# Mutating a nanobody against the TrpR-like protein YerC/YecD

The target was the TrpR-like protein YerC/YecD from the Bacteroidota/Chlorobiota group.

Target sequence: MRKPAPRDIDNLYAAVLELGSIDDCRRFFRDLLTENEIAEFSERWKAARMLAGGSSYAEIARVTGLSSRTIARVGRWLKQGKGGYAMMLQKFARSPRSTP

Starting nanobody, numbered sequentially along the chain: EVQLVESGGGLVQPGGSLRLSCAASGFTFDKHFMYWVRQAPGKGLEWVATIGFDNKQKYYVDSVKGRFTISRDNAKKSLYLQMNSLRAEDTAVYYCARASPNFDYGSGGWGYLAYRGQGTLVTVSS

Structure prediction before any mutation:
Amino acid sequence: MRKPAPRDIDNLYAAVLELGSIDDCRRFFRDLLTENEIAEFSERWKAARMLAGGSSYAEIARVTGLSSRTIARVGRWLKQGKGGYAMMLQKFARSPRSTP
Amino acid sequence: EVQLVESGGGLVQPGGSLRLSCAASGFTFDKHFMYWVRQAPGKGLEWVATIGFDNKQKYYVDSVKGRFTISRDNAKKSLYLQMNSLRAEDTAVYYCARASPNFDYGSGGWGYLAYRGQGTLVTVSS
């Protein structure tokens, strides 16, 4: 398997940065990813949120259908990765929807 | 019952320091990312800082980097915010918060940090 050029990886990230709505995301990721890939990514993201919120591995497995090995991997990246999960969690905490 | 109780707020001059504390009970404190958020008068809640399960992962809003330090003591089930070089713009009610495990995008950011205390007022004024 060939490694993509770093520029091509950054071009993917640049495309993601242009998504401005949920509908944009649905269209682009539907074309880019399989339904199984979208499901897996969404469940990993949910597991990251649940882990940071104190949920047990058993509860996460029941809710997401992920294996305990996958949940543990998400946990390792949450604690020791590049900070991507933690950064995204804090962006959701930064939302200004403090409304009434 | 989950409880978060903030303390340590007060009146301080610009350039001063305060240390906020948060006592947690009713949940497994060391299994939760913890957060400080603040609400200035008449404004929405603003995220200030995040800490992971221990003192190794710490994140700050840009306006407080280098001035504020989040920390935790898991044995005492306590969260702290050391605030140095305080500015008038730091005036707010500060809340200790933890995430709801059932966060949904449609709930907005407040659904994510549904568990928070009553807050402690920090006033920075000459």
């Amino acid at each position: 398997m060939r490694k993509p050029a770093p520029r091509d990886i950054d071009n993917l990230y640049a495309a993601v940065l242009e998504l401005g709505s949920i509908d944009d995301c649905r269209r682009f990721f539907r074309d880019l990813l399989t339904e199984n890939e979208i499901a897996e990514f969404s469940e990993r993201w949910k597991a990251a949120r649940m882990l940071a919120g104190g949920s047990s591995y058993a509860e996460i497995a029941r809710v997401t259908g992920l294996s305990s090995r996958t949940i543990a991997r998400v946990g390792r990246w949450l604690k020791q990765g590049k900070g991507g999960y933690a950064m995204m969690l804090q962006k959701f905490a930064r939302s200004p929807r403090s409304t009434p | 019952e989950v409880q978060l109780v903030e303390s340590g707020g007060g009146l301080v001059q610009p350039g001063g320091s305060l240390r906020l504390s948060c006592a947690a009970s009713g949940f497994t404190f060391d299994k939760h990312f913890m957060y400080w958020v603040r609400q200035a008068p008449g404004k929405g809640l603003e995220w200030v800082a995040t800490i992971g399960f221990d003192n190794k992962q710490k994140y700050y809003v840009d306006s407080v980097k280098g001035r504020f330090t989040i920390s935790r003591d898991n044995a005492k089930k306590s969260l702290y915010l050391q605030m140095n070089s305080l500015r008038a713009e730091d005036t707010a009610v500060y809340y200790c918060a933890r995430a709801s495990p059932n966060f949904d995008y449609g709930s907005g950011g407040w659904g994510y940090l549904a568990y928070r205390g009553q807050g402690t007022l920090v006033t920075v004024s000459s």

Every structure and binding outcome described here was predicted by computation, and none was measured.

## 1. K31V+H32L

The first design changed two CDR1 residues. Binder K31 had made a backbone-to-backbone hydrogen bond with target G54, while H32 had hydrogen-bonded to the backbone of target G53 and rested against both glycines. With K31V+H32L, predicted association was on par with the starting design, which remained the incumbent.

V31 only grazed target L51 and G54, and L32 lay against G53. Both hydrogen bonds disappeared without evident cost, suggesting that neither was essential.

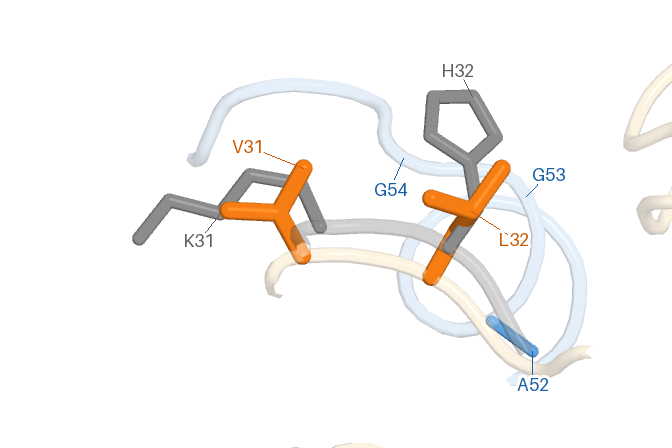
K31V+H32L beside target A52, G53 and G54, with old side chains in gray, new ones in orange and target residues in blue. Here and below, any dashes link polar atoms that lie close in one sampled model; some don't hold up in repeat predictions, and the text doesn't count them.

## 2. Y105F+W110H

In CDR3, binder Y105 had packed against target I22 and F92, and W110 against target S98. For the Y105F+W110H variant, modelled binding persisted essentially unchanged, and the incumbent stayed.

F105 touched target R49 and F92, while binder F103 lost its contacts with those same residues. H110 found no lasting partner. One ring may simply have stood in for another on this patch.

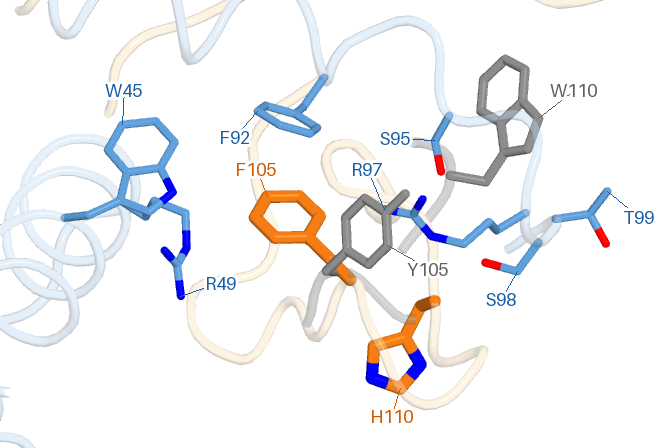
Y105F+W110H with target R49, F92 and S98.

## 3. F53W+Y112F

Binder F53 in CDR2 had sat against target A52, L78 and K79, and Y112 in CDR3 against target L89 and A93. With F53W+Y112F in place, the nanobody was predicted to bind better and became the incumbent.

W53 kept target L78 and K79 and exchanged A52 for L51, while F112 added target F92. A broader ring at 53 and a less polar one at 112 could each suit these largely hydrophobic helical surfaces, but their contributions were not separated.

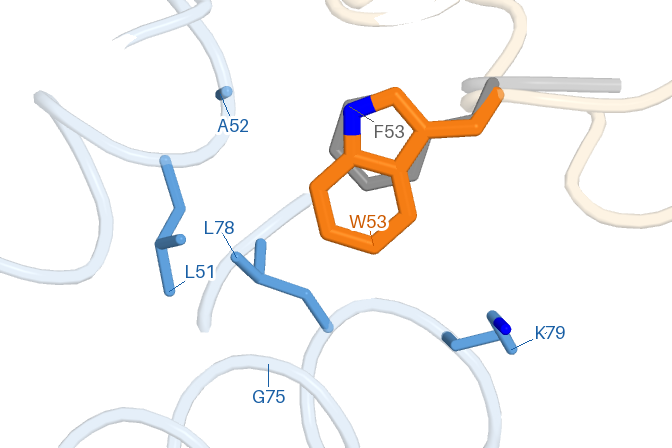
F53W among target L51, A52, G75, L78 and K79.

## 4. H32Y

Binder H32 in CDR1 had lain over target G53 and G54, hydrogen-bonding to the G53 backbone. H32Y left the computed hold on the target about as it was, and the mutation was not kept.

Y32 covered both glycines without the hydrogen bond. As with leucine earlier, simple contact with this exposed backbone seemed to be enough.

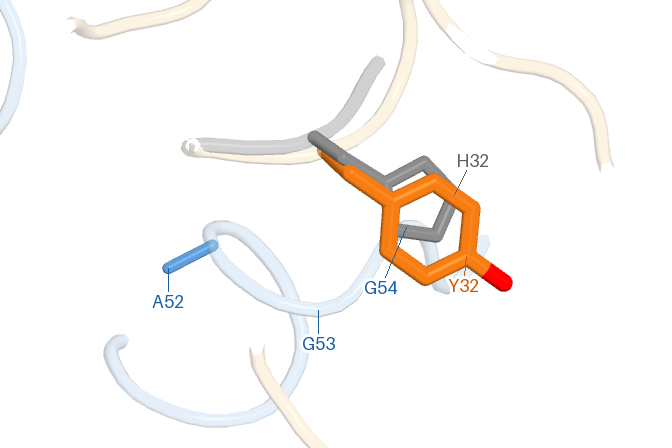
H32Y next to target A52, G53 and G54.

## 5. Y59Q+D104T

Binder Y59 in CDR2 had packed against target G83 and A86, whereas D104 in CDR3 had no persistent target contact. Given Y59Q+D104T, predicted binding dropped, and the incumbent was retained.

Q59 touched target Q90 instead, T104 remained unengaged, and binder F33 gained target L89. Losing a flat ring over two small residues could explain the drop, but so could an indirect effect of position 104 on its loop.

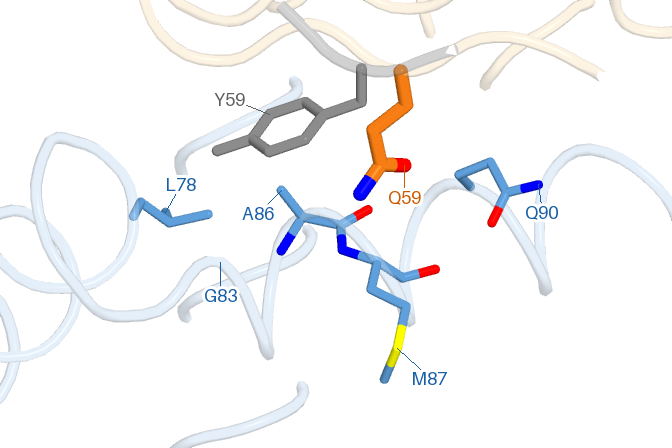
Y59Q with target G83, A86 and Q90.

## 6. Q57N

Binder Q57 in CDR2 had leaned on target K79 and hydrogen-bonded to its backbone. The Q57N variant's modelled binding paralleled that of the incumbent, which stayed in place.

N57 bonded to the backbone of target L78 instead, and the binder's pose shifted. The shorter amide apparently found a comparable partner along the same stretch of helix.

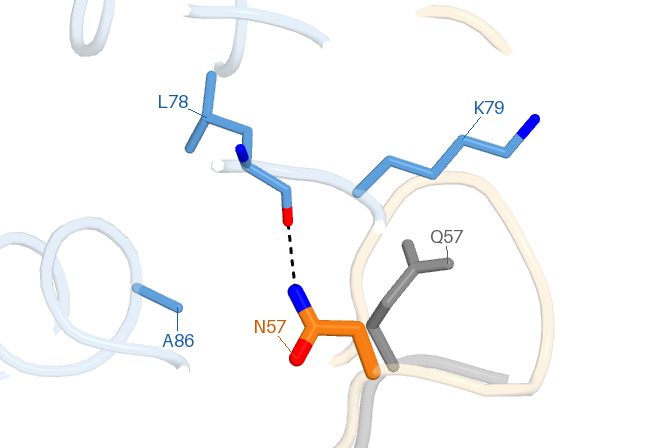
Q57N near target L78, K79 and A86.

## 7. G106Y

Binder G106 in CDR3 had made no consistent contact with the target. For the binder carrying G106Y, predicted association was favored over the incumbent, and the mutation was carried forward.

Y106 hydrogen-bonded to target R26. Elsewhere, binder Y35 gained target Q90 and A99 gained target A52, while binder W47 lost target A93 and F112 lost target F92. The tyrosine probably helped by reaching a polar partner unavailable to glycine, and it may also have restrained the loop.

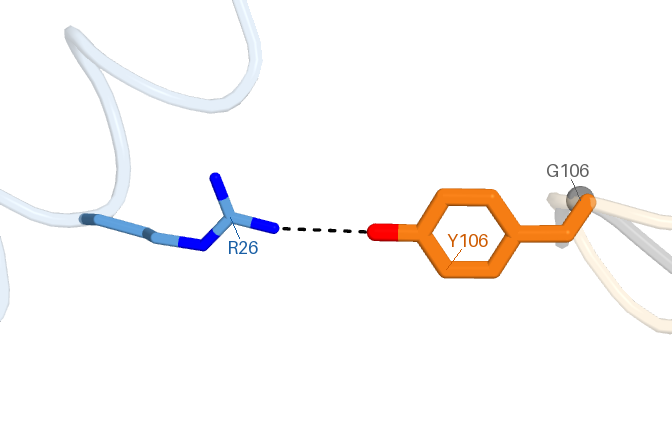
G106Y and target R26.

## 8. S100G+G109V

In CDR3, binder S100 had only brushed target R49 and G53, and G109 had no stable partner. For the S100G+G109V variant, computed binding deteriorated, so neither mutation was kept.

G100 made no lasting contact, V109 met target A93, and binder Y105 gained target F92. However, binder Y35, A99 and P101 came away from target Q90, A52 and G53, respectively. Because glycine allows unusual backbone angles, adding one and removing another may have reshaped the loop unfavorably.

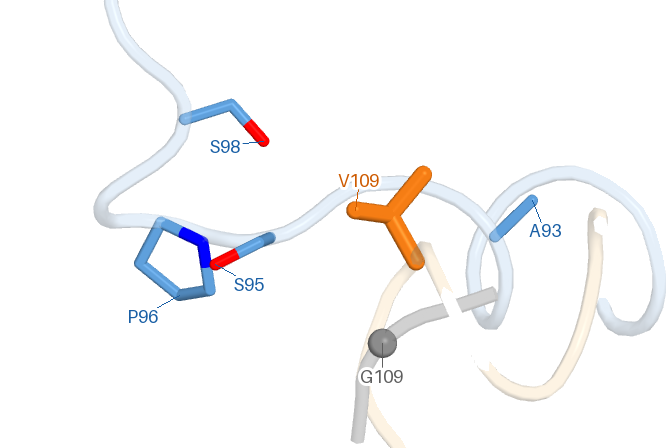
G109V beside target A93, S95, P96 and S98.

## 9. Y105F+W110H

This CDR3 pair recurred on the newer incumbent, where binder Y105 had touched target I22 and W110 target P96. With Y105F+W110H in place, the nanobody was expected to bind about the same, and the incumbent stood.

F105 packed against target I22 and F92, while H110 again lacked a steady partner. Binder F103 gained target A93, and binder Y35 and A99 lost their contacts. Neither the hydroxyl at 105 nor the large ring at 110 appeared necessary.

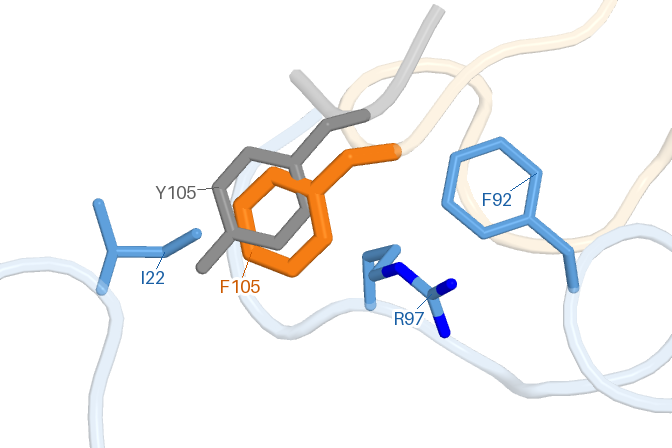
Y105F with target I22, F92 and R97.

## 10. F33V+S100Y

Binder F33 in CDR1 had nestled against target A52, L78 and L89, with a backbone-to-backbone hydrogen bond to A52. Binder S100 in CDR3 had lightly touched target R49 and G53. F33V+S100Y left the predicted hold much looser than the incumbent's, and the design was discarded.

V33 kept its bond and packing with target A52 but reached neither leucine. Y100 made no stable contact, and binder Y35 lost target Q90. Valine was probably too short to fill the hydrophobic space, although the bulky tyrosine could also have contributed.

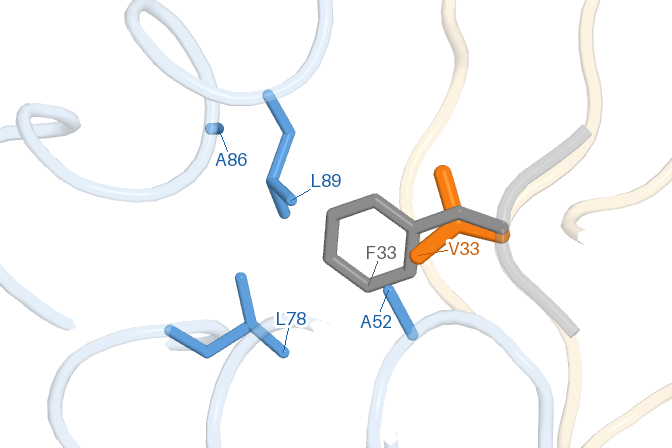
F33V among target A52, L78, A86 and L89.

## 11. Q57E+F112Y

Binder Q57 had packed against target K79 and bonded to its backbone, and F112 had rested on target L89 and A93. Given Q57E+F112Y, modelled binding dropped, leaving the incumbent in place.

E57 still touched target K79 but lost the hydrogen bond, and Y112 merely skimmed target A93. Unlike an amide, a charged glutamate side chain cannot donate a hydrogen bond to a backbone carbonyl, and the restored hydroxyl may have suited its nonpolar surroundings poorly. Either could have caused the loss.

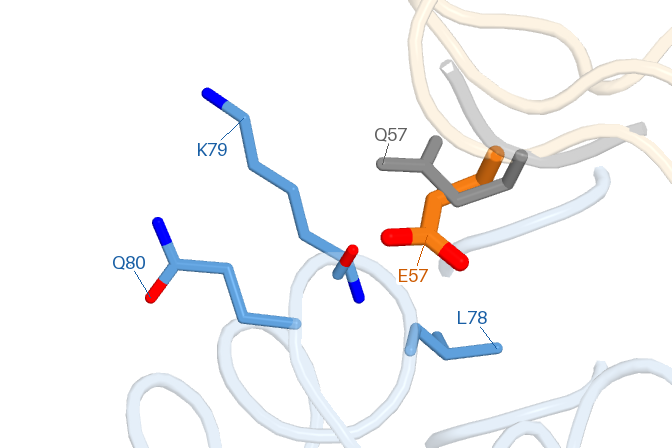
Q57E beside target L78, K79 and Q80.

## 12. F103W+Y105F

In CDR3, binder F103 had lain against target R49 and F92, and Y105 against target I22. The F103W+Y105F variant's predicted binding matched the incumbent's, and it was not adopted.

Both new rings kept their predecessors' partners. Binder F112 regained target F92, while binder Y35 and A99 lost their contacts. The extra ring area at 103 seemed to offer little.

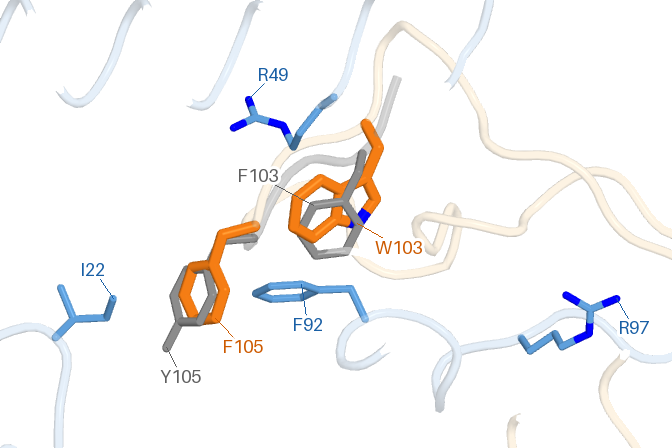
F103W+Y105F with target I22, R49, F92 and R97.

## 13. F33V+Y59E

Binder F33 had packed against target A52, L78 and L89 and shared a backbone hydrogen bond with A52, while Y59 had covered target G83 and A86. For the binder carrying F33V+Y59E, predicted association was strongly disfavored relative to the incumbent, which was kept.

The nanobody could not be placed reliably, so no new contacts could be read. Removing two aromatic rings plausibly stripped away too much nonpolar packing. Both positions had figured in earlier losses, though neither was mutated alone.

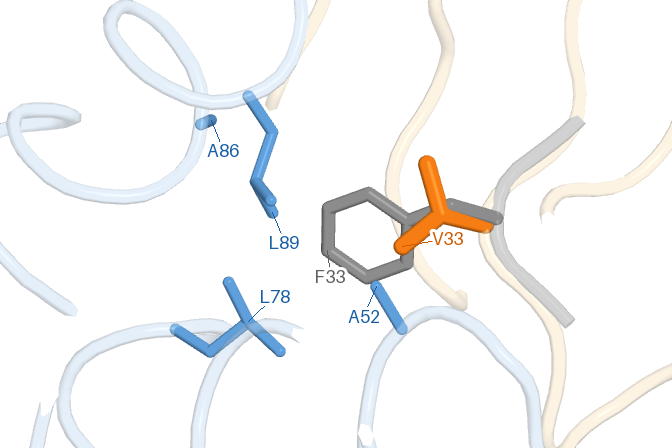
F33V with target A52, L78, A86 and L89.

## 14. Q57N+F103E

Binder Q57 had touched target K79 and bonded to its backbone, and F103 had packed against target R49 and F92. For the Q57N+F103E variant, computed binding improved, making it the new incumbent.

N57 hydrogen-bonded to the backbones of target L78 and K79 and still leaned on K79. E103 packed against target F92 and A93, and its own backbone hydrogen-bonded to target R49. A negative charge might suit this arginine-rich neighborhood, but no salt bridge was seen. Q57N alone had been neutral on an earlier incumbent, which pointed to F103E or the combination without settling which.

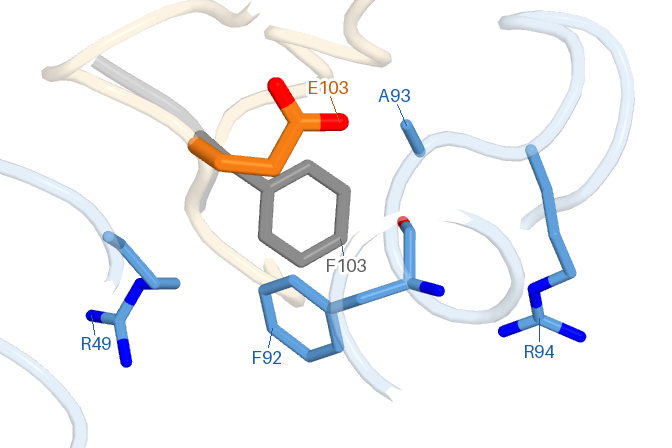
F103E among target R49, F92, A93 and R94.

## 15. Y35H+D104R

Binder Y35 in CDR1 had rested on target Q90, and D104 in CDR3 had just grazed target F92. With Y35H+D104R in place, the nanobody was predicted to bind far worse, and both mutations were dropped.

No dependable binding arrangement emerged, so contacts could not explain the result. Other designs had lost the Y35 contact harmlessly, casting some suspicion on the charge reversal near target R49, but histidine could also have disturbed the binder's own packing.

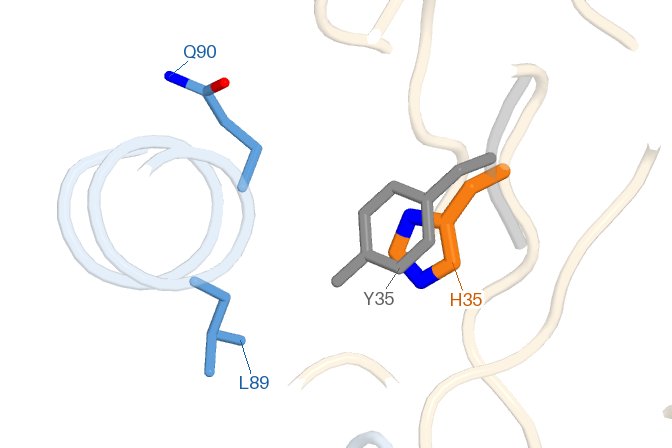
Y35H near target L89 and Q90.

## 16. Y105V

Binder Y105 in CDR3 had spanned target I22 and F92. Y105V left the modelled hold far looser, and the incumbent remained.

V105 touched target R49 and F92 but not I22. Binder F112 and L113 gained target L89 and A93, respectively, while binder F33, Y35 and A99 lost target L89, Q90 and A52. Phenylalanine had been tolerated here even without touching I22, so the likely requirement was an aromatic ring, which a small, branched side chain could not replace.

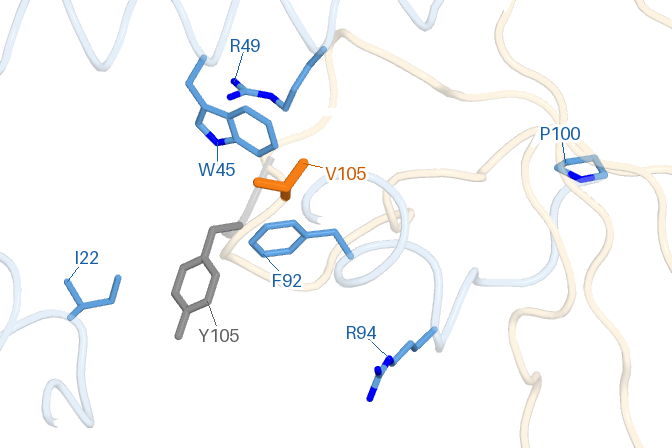
Y105V with target I22, W45, R49 and F92.

## 17. D104L

Binder D104 in CDR3 had made only glancing contact with target F92. Given D104L, predicted binding fell sharply, and the mutation was not kept.

L104 packed against target R49 and F92, but binder E103 lost both its backbone bond to R49 and its contact with F92. Binder Y35 also lost target Q90. Aspartate may have supported the loop's shape or complemented nearby positive charge, which would also fit the losses in the designs containing threonine or arginine here.

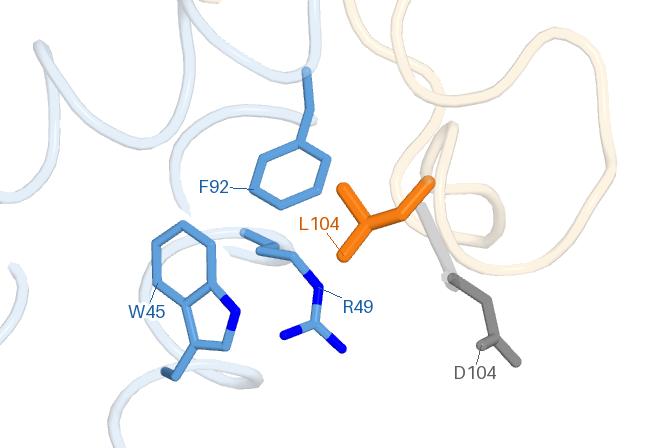
D104L beside target W45, R49 and F92.

## The final design and what the target favored

The best overall was design 14, which carried F53W+Q57N+F103E+G106Y+Y112F and was predicted to bind far better than the start, with a confidently modelled interface.

Final sequence: EVQLVESGGGLVQPGGSLRLSCAASGFTFDKHFMYWVRQAPGKGLEWVATIGWDNKNKYYVDSVKGRFTISRDNAKKSLYLQMNSLRAEDTAVYYCARASPNEDYYSGGWGFLAYRGQGTLVTVSS

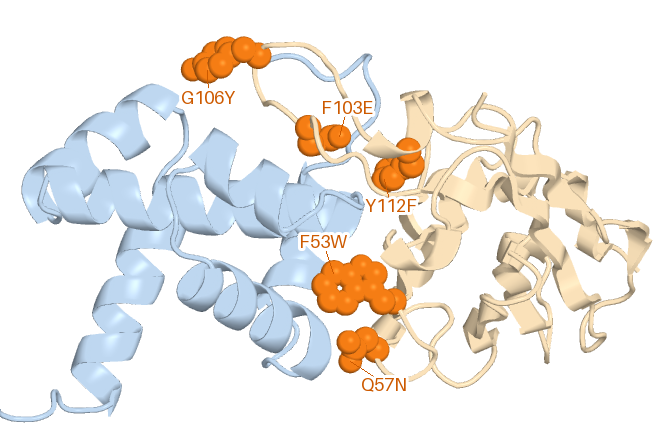
The whole final complex, with the target in pale blue, the binder in pale orange and side chains that differ from the start as orange spheres.

The predictions favored aromatic side chains over the target's nonpolar patches: binder F33 on target A52, L78 and L89, W53 on target L51, G75, L78 and K79, Y59 on target G83 and A86, and F112 on target A93. Evidence for these came from paired mutations. The case for a ring at binder position 105, beside target I22 and F92, was more direct, and either tyrosine or phenylalanine served.

Around that packing, the predictions favored binder Y106 reaching target R26, an amide at 57 bonding to the backbone of target L78 or K79, and E103 in combination with N57. They also favored keeping binder D104 despite its minimal contact. Binder positions 31, 32 and 110 tolerated the substitutions tried.

The predictions argued against valine at binder position 105 and leucine at 104, even though that leucine added contacts of its own. With less certainty about individual causes, they also disfavored shrinking the rings at 33, 35 or 59, other replacements of D104, glutamate at 57 together with tyrosine at 112, and relocating a glycine within CDR3.